A nanobody against toluene-4-monooxygenase system protein D

The surface that the nanobody covers on its target, bacterial toluene-4-monooxygenase system protein D, is built from parts of two helices, their adjoining loops and nearby strand residues. It is rich in acidic side chains, with hydrophobic ones set among them. All structures and binding changes described here are computed by a prediction model, with nothing measured at the bench.

Target sequence: MTLHAKYSGQNDPNEALHNNNVGPVVRAGDVAHAVVEAAEIDNPDKEIIVDDKLAYVRVMAEDELILKRETLEECLGRPFRMQDLEVNLSSFAGQIEMDSDRVRFYFKHHI

Starting nanobody: QVQLQESGGGLVQAGGSLRLSCAASGNIYSLRVMGWYRQAPGKEREFVAAISRTGYAKYADSVKGRFTISRDNAKNTVYLQMNSLKPEDTAVYYCASASGRYWGQGTQVTVSS

Residues are numbered sequentially along each chain, without an antibody numbering scheme. At the start, the binder's CDR1 residues Arg32 and Val33 lie against the target helix carrying His33, Glu37, Glu40 and Ile41. In CDR2, Arg53 forms a salt bridge with target Glu37, and Tyr56 rests against target Ile41, Thr71 and Glu74. In CDR3, Ala98 touches target Glu40. Each step makes one or more mutations in the binder and is compared with the working design, the best one so far.

Step 1. Ser52 to Met, Arg53 to Leu and Lys58 to Met, all in CDR2, are strongly disfavored by the calculation. The variant has no reliable pose, so only the old contacts can guide us. Leucine cannot keep Arg53's salt bridge to target Glu37, methionine cannot keep Lys58's hydrogen bond to the target Ile41 backbone, and Met52 adds bulk near that same isoleucine. Any of these could be responsible.

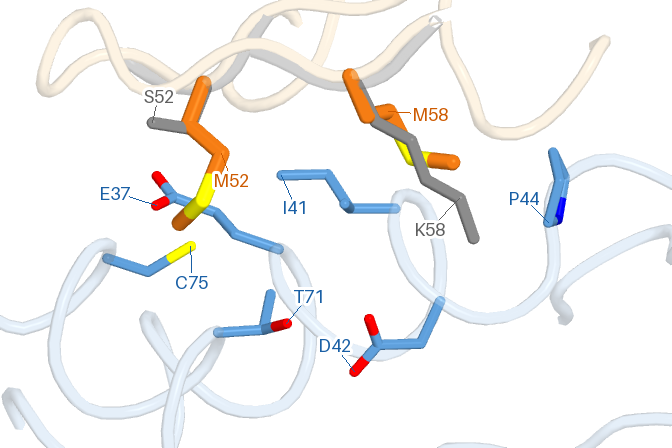
Lys58 to Met and Ser52 to Met, laid onto the earlier pose near target Glu37, Ile41 and Cys75, with old side chains gray, new ones orange and target residues blue. The close-ups each come from a single predicted structure, whose polar contacts are dashed; some don't hold up in repeat predictions, and the text doesn't count them.

Step 2. With Ala98 to Gly and Ser99 to Gly in CDR3, predicted affinity increases sharply. Position 98 gives up most of its contact with target Glu40, but position 99, which only grazed the target, now makes a backbone-to-backbone hydrogen bond with target Ile48. Small, flexible residues may let the two main chains approach. Elsewhere, the backbone of binder Arg53 gains a bond to target Glu37, while Arg32 loses one to target His33. Both glycines enter the working design.

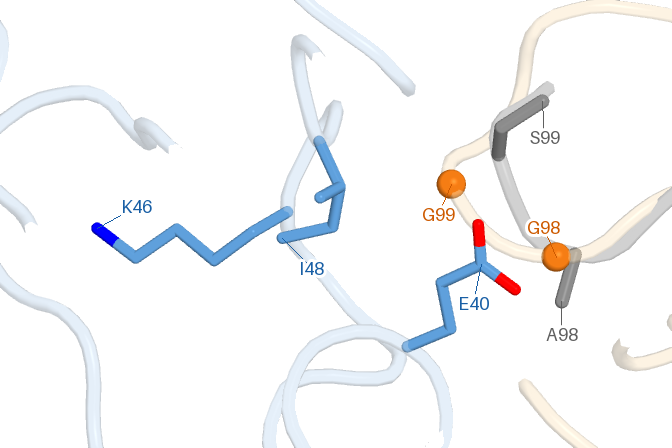
Ser99 to Gly and Ala98 to Gly, with target Glu40, Lys46 and Ile48.

Step 3. Ser52 to Arg in CDR2 and Gly100 to Ala in CDR3 bring a large decrease in predicted affinity. No dependable pose emerges. Ser52 lightly touches target Glu37, Ile41 and Cys75, whereas Gly100 has no consistent partner. Crowding at 52 would fit both this result and step 1, although neither tests that position alone.

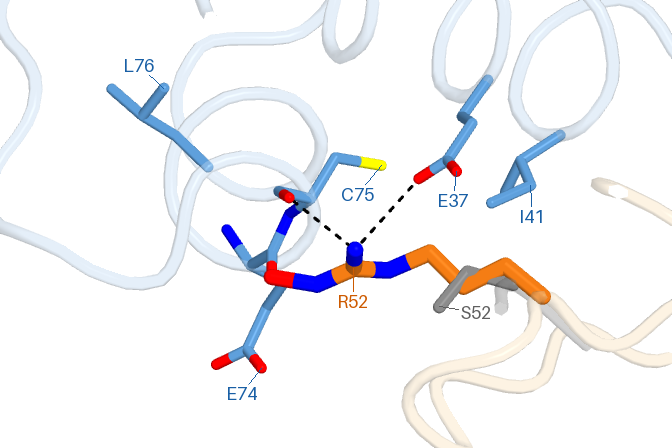
Ser52 to Arg, with target Glu37, Ile41, Glu74 and Cys75.

Step 4. The calculation strongly disfavors Tyr56 to Phe in CDR2 together with Gly99 to Asn in CDR3. Phenylalanine keeps the tyrosine's contacts with target Ile41, Thr71 and Glu74. The asparagine side chain hydrogen-bonds to the backbone of target Glu40, Asn43 and Lys46, but the main-chain bond to Ile48 disappears. So do bonds from the backbones of binder Val33 and Arg53, although Arg32 gains a salt bridge to target Glu37. The new bonds apparently do not repay those lost.

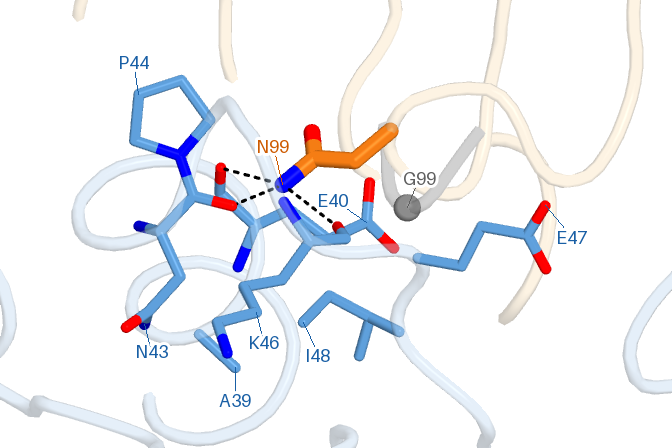
Gly99 to Asn, with target Glu40, Asn43, Pro44, Lys46 and Ile48.

Step 5. Thr54 to Asn in CDR2 is favored by the calculation. In the working design the threonine only brushes target Glu74 and Cys75, whereas asparagine hydrogen-bonds to the backbone of both. These residues end a helix, where carbonyl groups often lack partners, and the longer amide side chain probably reaches them better. Binder Arg32 also regains its bond to target His33, while Val33 loses one to target Glu40. Asn54 is carried forward.

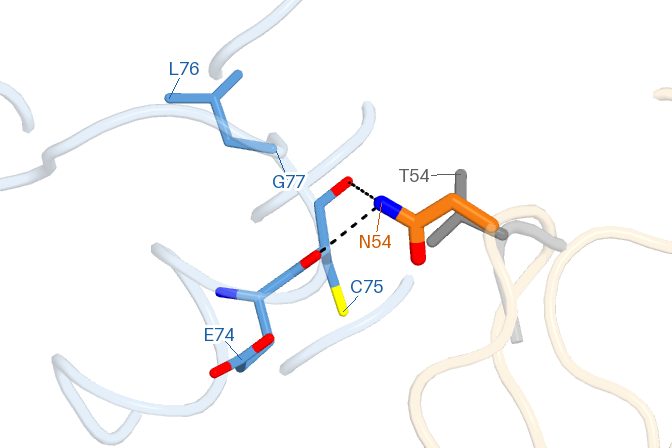
Thr54 to Asn, with target Glu74, Cys75, Leu76 and Gly77.

Step 6. Predicted affinity decreases steeply with Arg32 to Thr in CDR1 and Gly99 to Val in CDR3. Arginine touched target His33, Val36 and Glu37, and threonine reaches only Glu37. Valine meets target Val50 and keeps a backbone bond to Glu40, but loses the pairing with Ile48. The binder shifts, bringing its Ile28 and Tyr29 against the target. Either mutation could drive the loss.

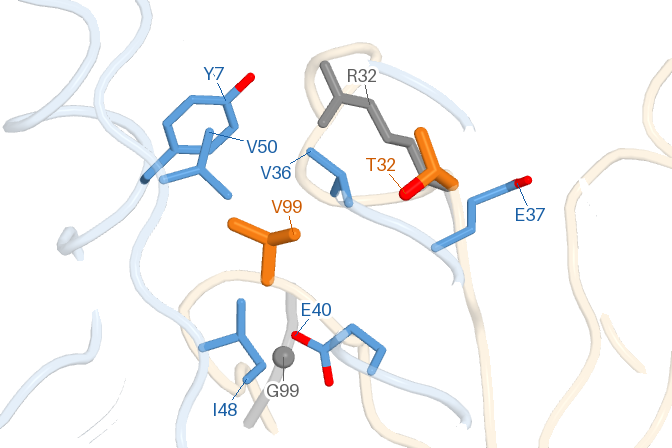
Gly99 to Val and Arg32 to Thr, with the old binder laid onto the new pose near target Val36, Glu37, Ile48 and Val50.

Step 7. Gly99 to Asn, now made alone, is strongly disfavored by the calculation. As in step 4, the side chain bonds to the backbone of target Glu40, Asn43 and Lys46, while the glycine's main-chain bond to Ile48 is lost, here along with its bond to Glu40. This mutation is therefore enough to do the damage in this design, probably because it trades away the backbone pairing.

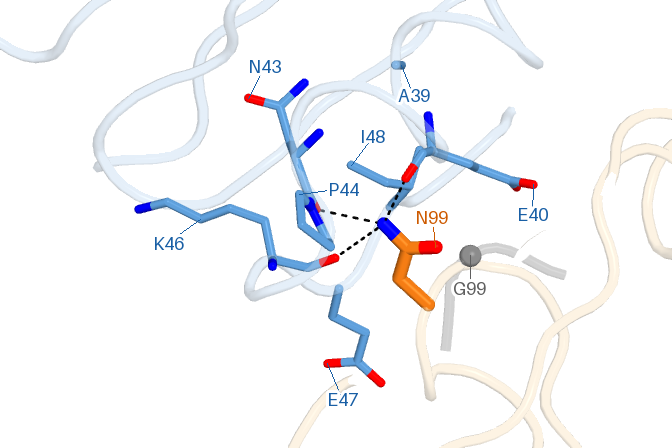
Gly99 to Asn, with target Glu40, Asn43, Lys46 and Ile48.

Step 8. Combining Tyr56 to Phe, Gly98 to Asp and Gly99 to His gives a large decrease in predicted affinity. The variant cannot be placed with confidence. Aspartate would put a negative charge near target Glu40, and histidine would add a bulky ring where the binder's main chain meets target Ile48. Both are plausible causes, but the three mutations cannot be separated.

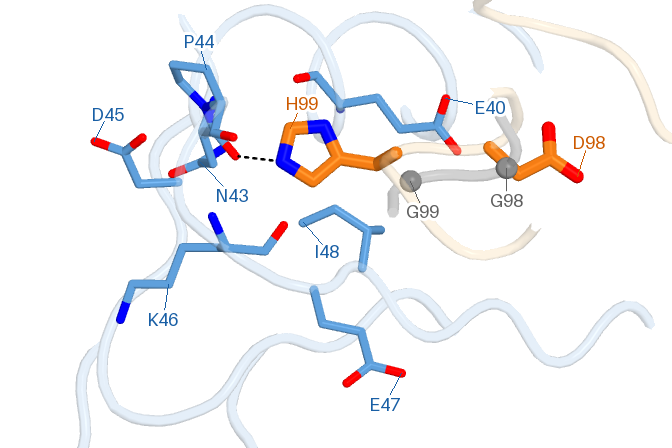
Gly99 to His and Gly98 to Asp, with target Glu40, Lys46, Glu47 and Ile48.

Step 9. Tyr56 to Phe and Gly99 to Asn, this time in the presence of Asn54, are heavily disfavored by the calculation. The ring at 56 keeps its contacts. Asn99 again bonds to the backbone of target Glu40, Asn43 and Lys46, and it touches Ile48 without pairing with its main chain. Step 7 shows that the asparagine suffices for such a loss, so we learn little about phenylalanine.

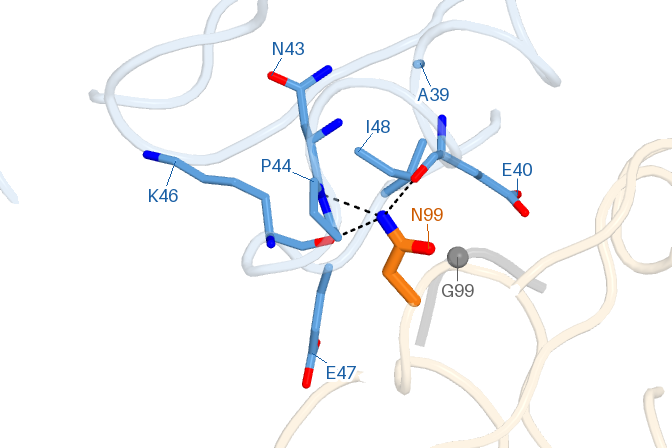
Gly99 to Asn, with target Glu40, Asn43, Pro44, Lys46 and Ile48.

Step 10. Predicted affinity increases with Arg53 to Thr, Tyr56 to Phe and Gly100 to Lys. Threonine keeps the backbone bond from position 53 to target Glu37 and adds a hydroxyl bond and close packing there. Phenylalanine preserves the ring contacts, suggesting that the tyrosine hydroxyl is dispensable. Lysine gives position 100 a partner, the backbone of target Asp45. Bonds from binder Arg32 to target His33 and from Gly99 to target Glu40 are lost. No single mutation can take the credit, and all three join the working design.

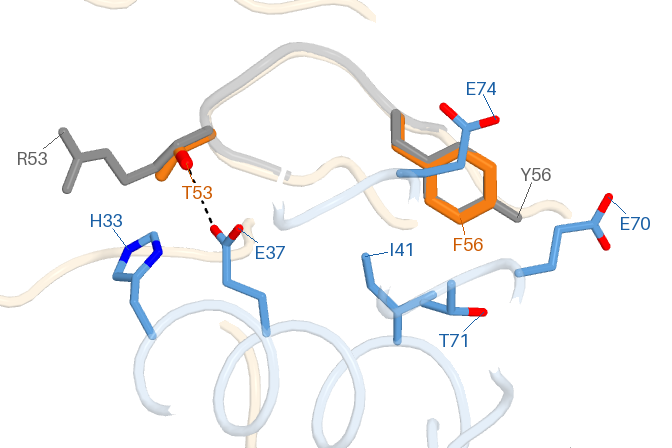
Tyr56 to Phe and Arg53 to Thr, with target Glu37, Ile41, Thr71 and Glu74.

Step 11. For Phe56 to Asn, the calculation gives a large decrease in predicted affinity. The ring covered target Ile41, Thr71 and Glu74, while asparagine offers only a hydrogen bond to the Glu74 backbone. The pose moves, and binder Lys100 loses its bond to target Asp45. A small polar group seems a poor replacement for a broad nonpolar face at this site.

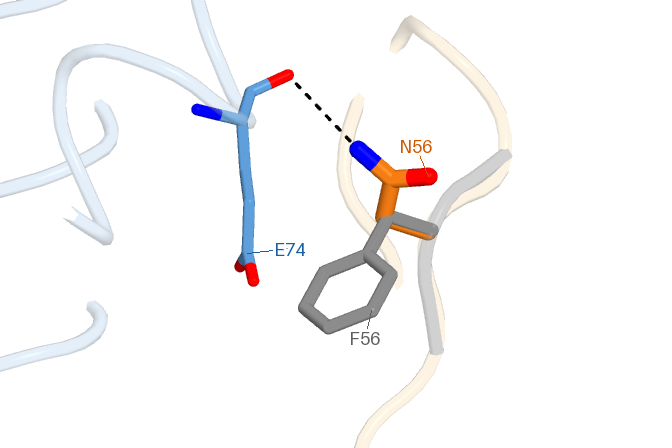
Phe56 to Asn, with the old binder laid onto the new pose beside target Glu74.

Step 12. The CDR3 mutations Gly98 to Arg, Gly99 to Phe and Lys100 to Ala are strongly disfavored as a set. Arginine bonds to the backbone of target Pro44 and Lys46, phenylalanine lies against target Val36 and Val50, and binder Arg101 gains a salt bridge to target Glu47. However, the Ile48 backbone pairing and the lysine's bond to Asp45 are gone. Those losses may outweigh the new contacts in the calculation.

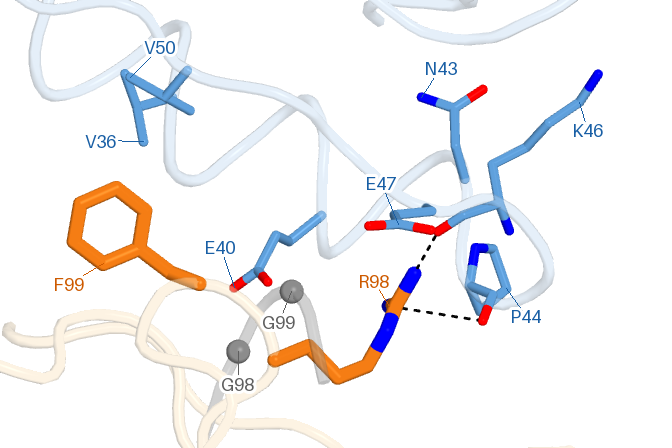
Gly99 to Phe and Gly98 to Arg, with the old binder laid onto the new pose near target Val36, Pro44, Lys46 and Val50.

Step 13. Gly99 to Asn, made in the design that carries Thr53, Phe56 and Lys100, increases predicted affinity. This time asparagine keeps the main-chain bond to target Ile48 and also packs against that residue. Binder Lys100 leaves target Asp45, bonds to the backbone of Glu40 and Asn43, and rests on Pro44. Asn99 itself took those backbone sites in steps 4, 7 and 9, so the lysine may be keeping it in an arrangement that preserves the pairing. A mutation's effect can reverse when its surroundings change. Asn99 joins the working design.

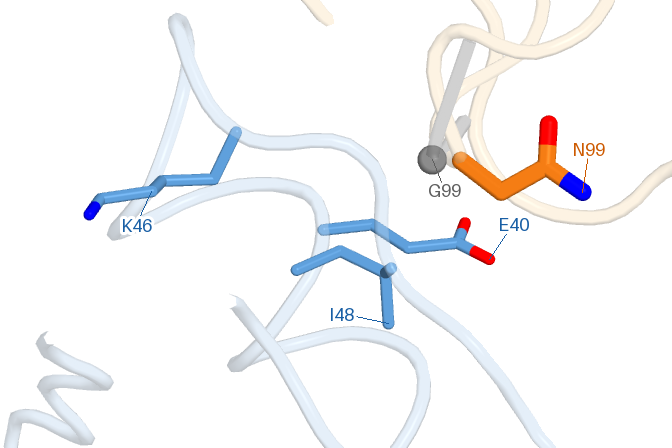
Gly99 to Asn, with target Glu40, Lys46 and Ile48.

Step 14. Phe56 to Leu in CDR2 is disfavored by the calculation. Leucine still touches target Glu74 but no longer Ile41 or Thr71. Binder Lys58 exchanges its proximity to the like-charged target Lys68 for a salt bridge with Glu74, which does not make up the difference. Taken with step 11, this suggests that position 56 needs the breadth of a ring as well as hydrophobic character.

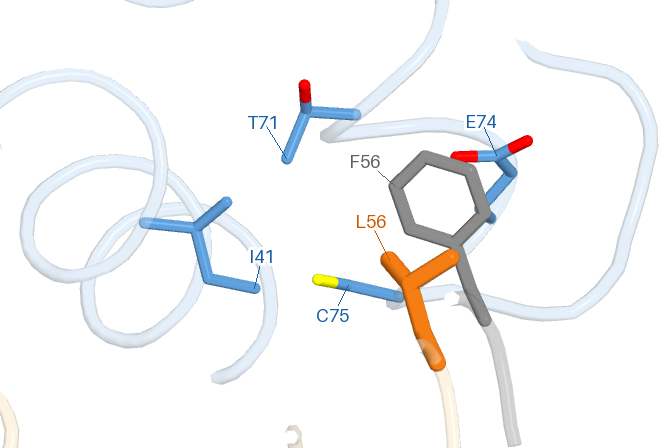
Phe56 to Leu, with target Ile41, Thr71, Glu74 and Cys75.

Step 15. Arg32 to Asn with Val33 to Lys, both in CDR1, decreases predicted affinity greatly. No trustworthy pose is found. Arg32 touched only target Val36, whereas Val33 fitted against target Glu37, Glu40 and Ile41 and bonded to Glu40 through its backbone. A long, charged side chain may not fit that snug site despite the nearby acids, though the mutation at 32 could also contribute.

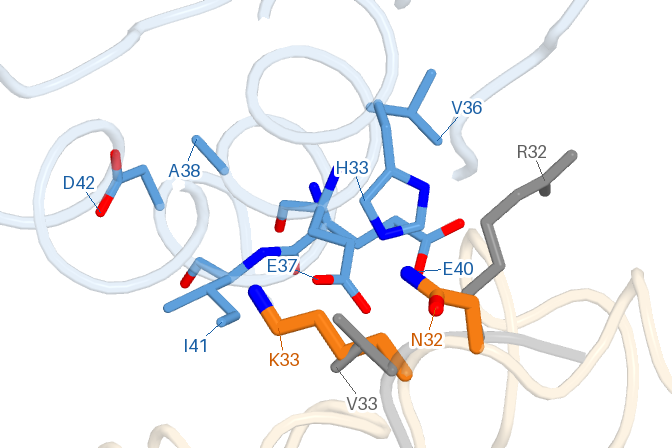
Arg32 to Asn and Val33 to Lys, laid onto the earlier pose near target Val36, Glu37, Glu40 and Ile41.

Step 16. The calculation strongly disfavors Gly98 to Ser in CDR3. Neither residue makes more than a glancing contact with the target, but the neighbors suffer: binder Asn99 loses its pairing with target Ile48, and Lys100 its bond to target Glu40. Glycine probably allows a loop shape or close approach that even a small side chain hinders, which would also fit the results with alanine, aspartate and arginine here.

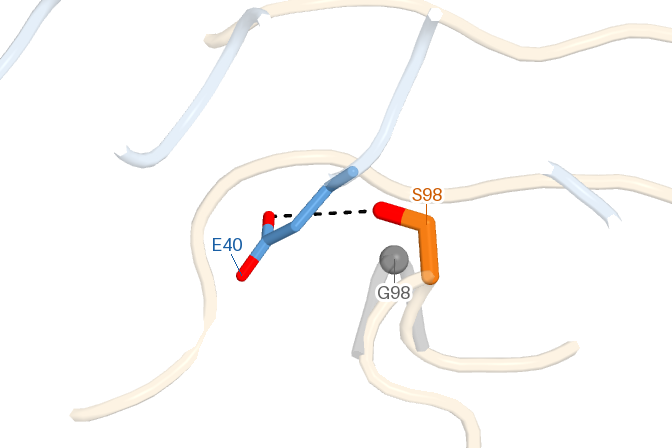
Gly98 to Ser, with target Glu40.

Step 17. Arg32 to Lys in CDR1 leaves predicted affinity about unchanged. Lysine keeps the contact with target Val36 and adds one with target His33. Arginine makes no hydrogen bond to the target in the working design, so another long side chain can apparently do the same job. Arg32 stays.

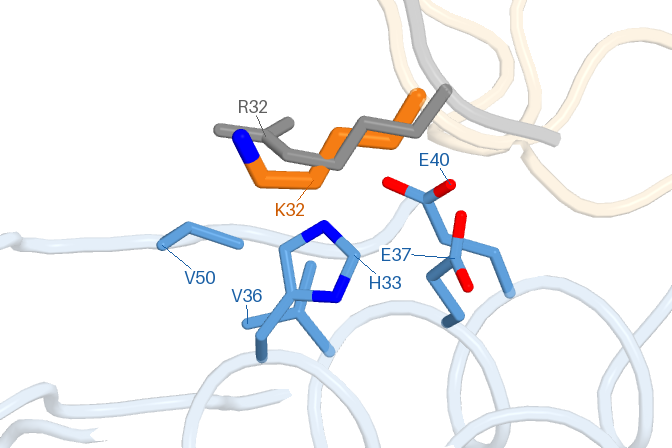
Arg32 to Lys, with target His33, Val36 and Glu37.

Step 18. With Arg32 to Tyr, the calculation is essentially indifferent. Like lysine, the ring lies against target His33 as well as Val36. A positive charge thus seems unnecessary here, although the shorter threonine and asparagine were never tested alone. The working design keeps arginine.

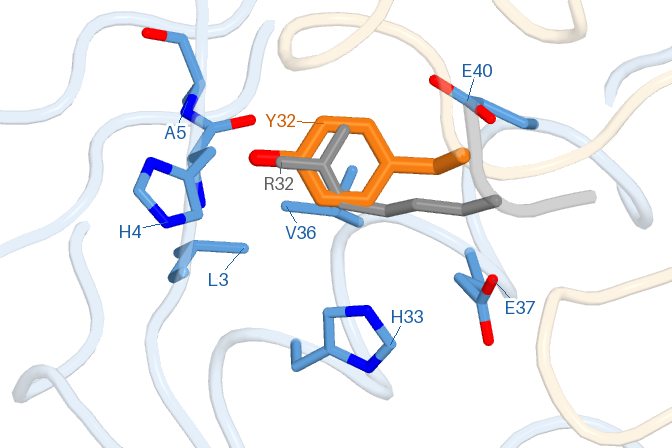
Arg32 to Tyr, with target His33, Val36 and Glu37.

The best design overall is the one from step 13. It carries Arg53 to Thr, Thr54 to Asn, Tyr56 to Phe, Ala98 to Gly, Ser99 to Asn and Gly100 to Lys. Its interface is modelled with confidence, and its predicted affinity is far above that of the starting nanobody.

Final nanobody: QVQLQESGGGLVQAGGSLRLSCAASGNIYSLRVMGWYRQAPGKEREFVAAISTNGFAKYADSVKGRFTISRDNAKNTVYLQMNSLKPEDTAVYYCASGNKRYWGQGTQVTVSS

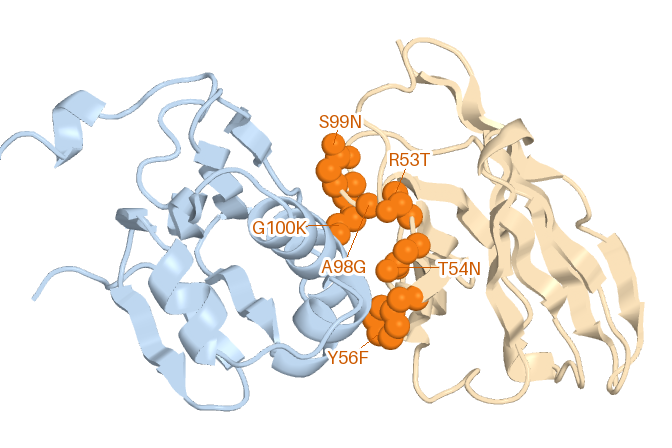
The whole final complex, with the target pale blue, the binder pale orange and side chains that differ from the start as orange spheres.

For this target, the predictions favor a binder that satisfies exposed backbone groups and covers the patch around target Ile41. In CDR3, that means glycine at 98, a main-chain bond from 99 to target Ile48, and lysine at 100 reaching the backbone of target Glu40, Asn43 and Lys46. Asparagine at 99 is favored only in the design that already has Thr53, Phe56 and Lys100. In CDR2, the favored set is threonine at 53 for target Glu37, asparagine at 54 for the helix end at target Glu74 and Cys75, and an aromatic ring at 56 across target Ile41, Thr71 and Glu74.

Around these, the modelled interface keeps the compact Val33 against the target helix, framework Tyr37 and Phe47 against target Pro44, and Arg101 paired with target Glu47. Binder position 32 accepts arginine, lysine or tyrosine. The predictions disfavor a side chain at 98, a smaller nonaromatic residue at 56, and changes that break the Ile48 pairing, even when they add other contacts. Bulk at binder position 52 and lysine at 33 also look risky, though both were tried only alongside other mutations.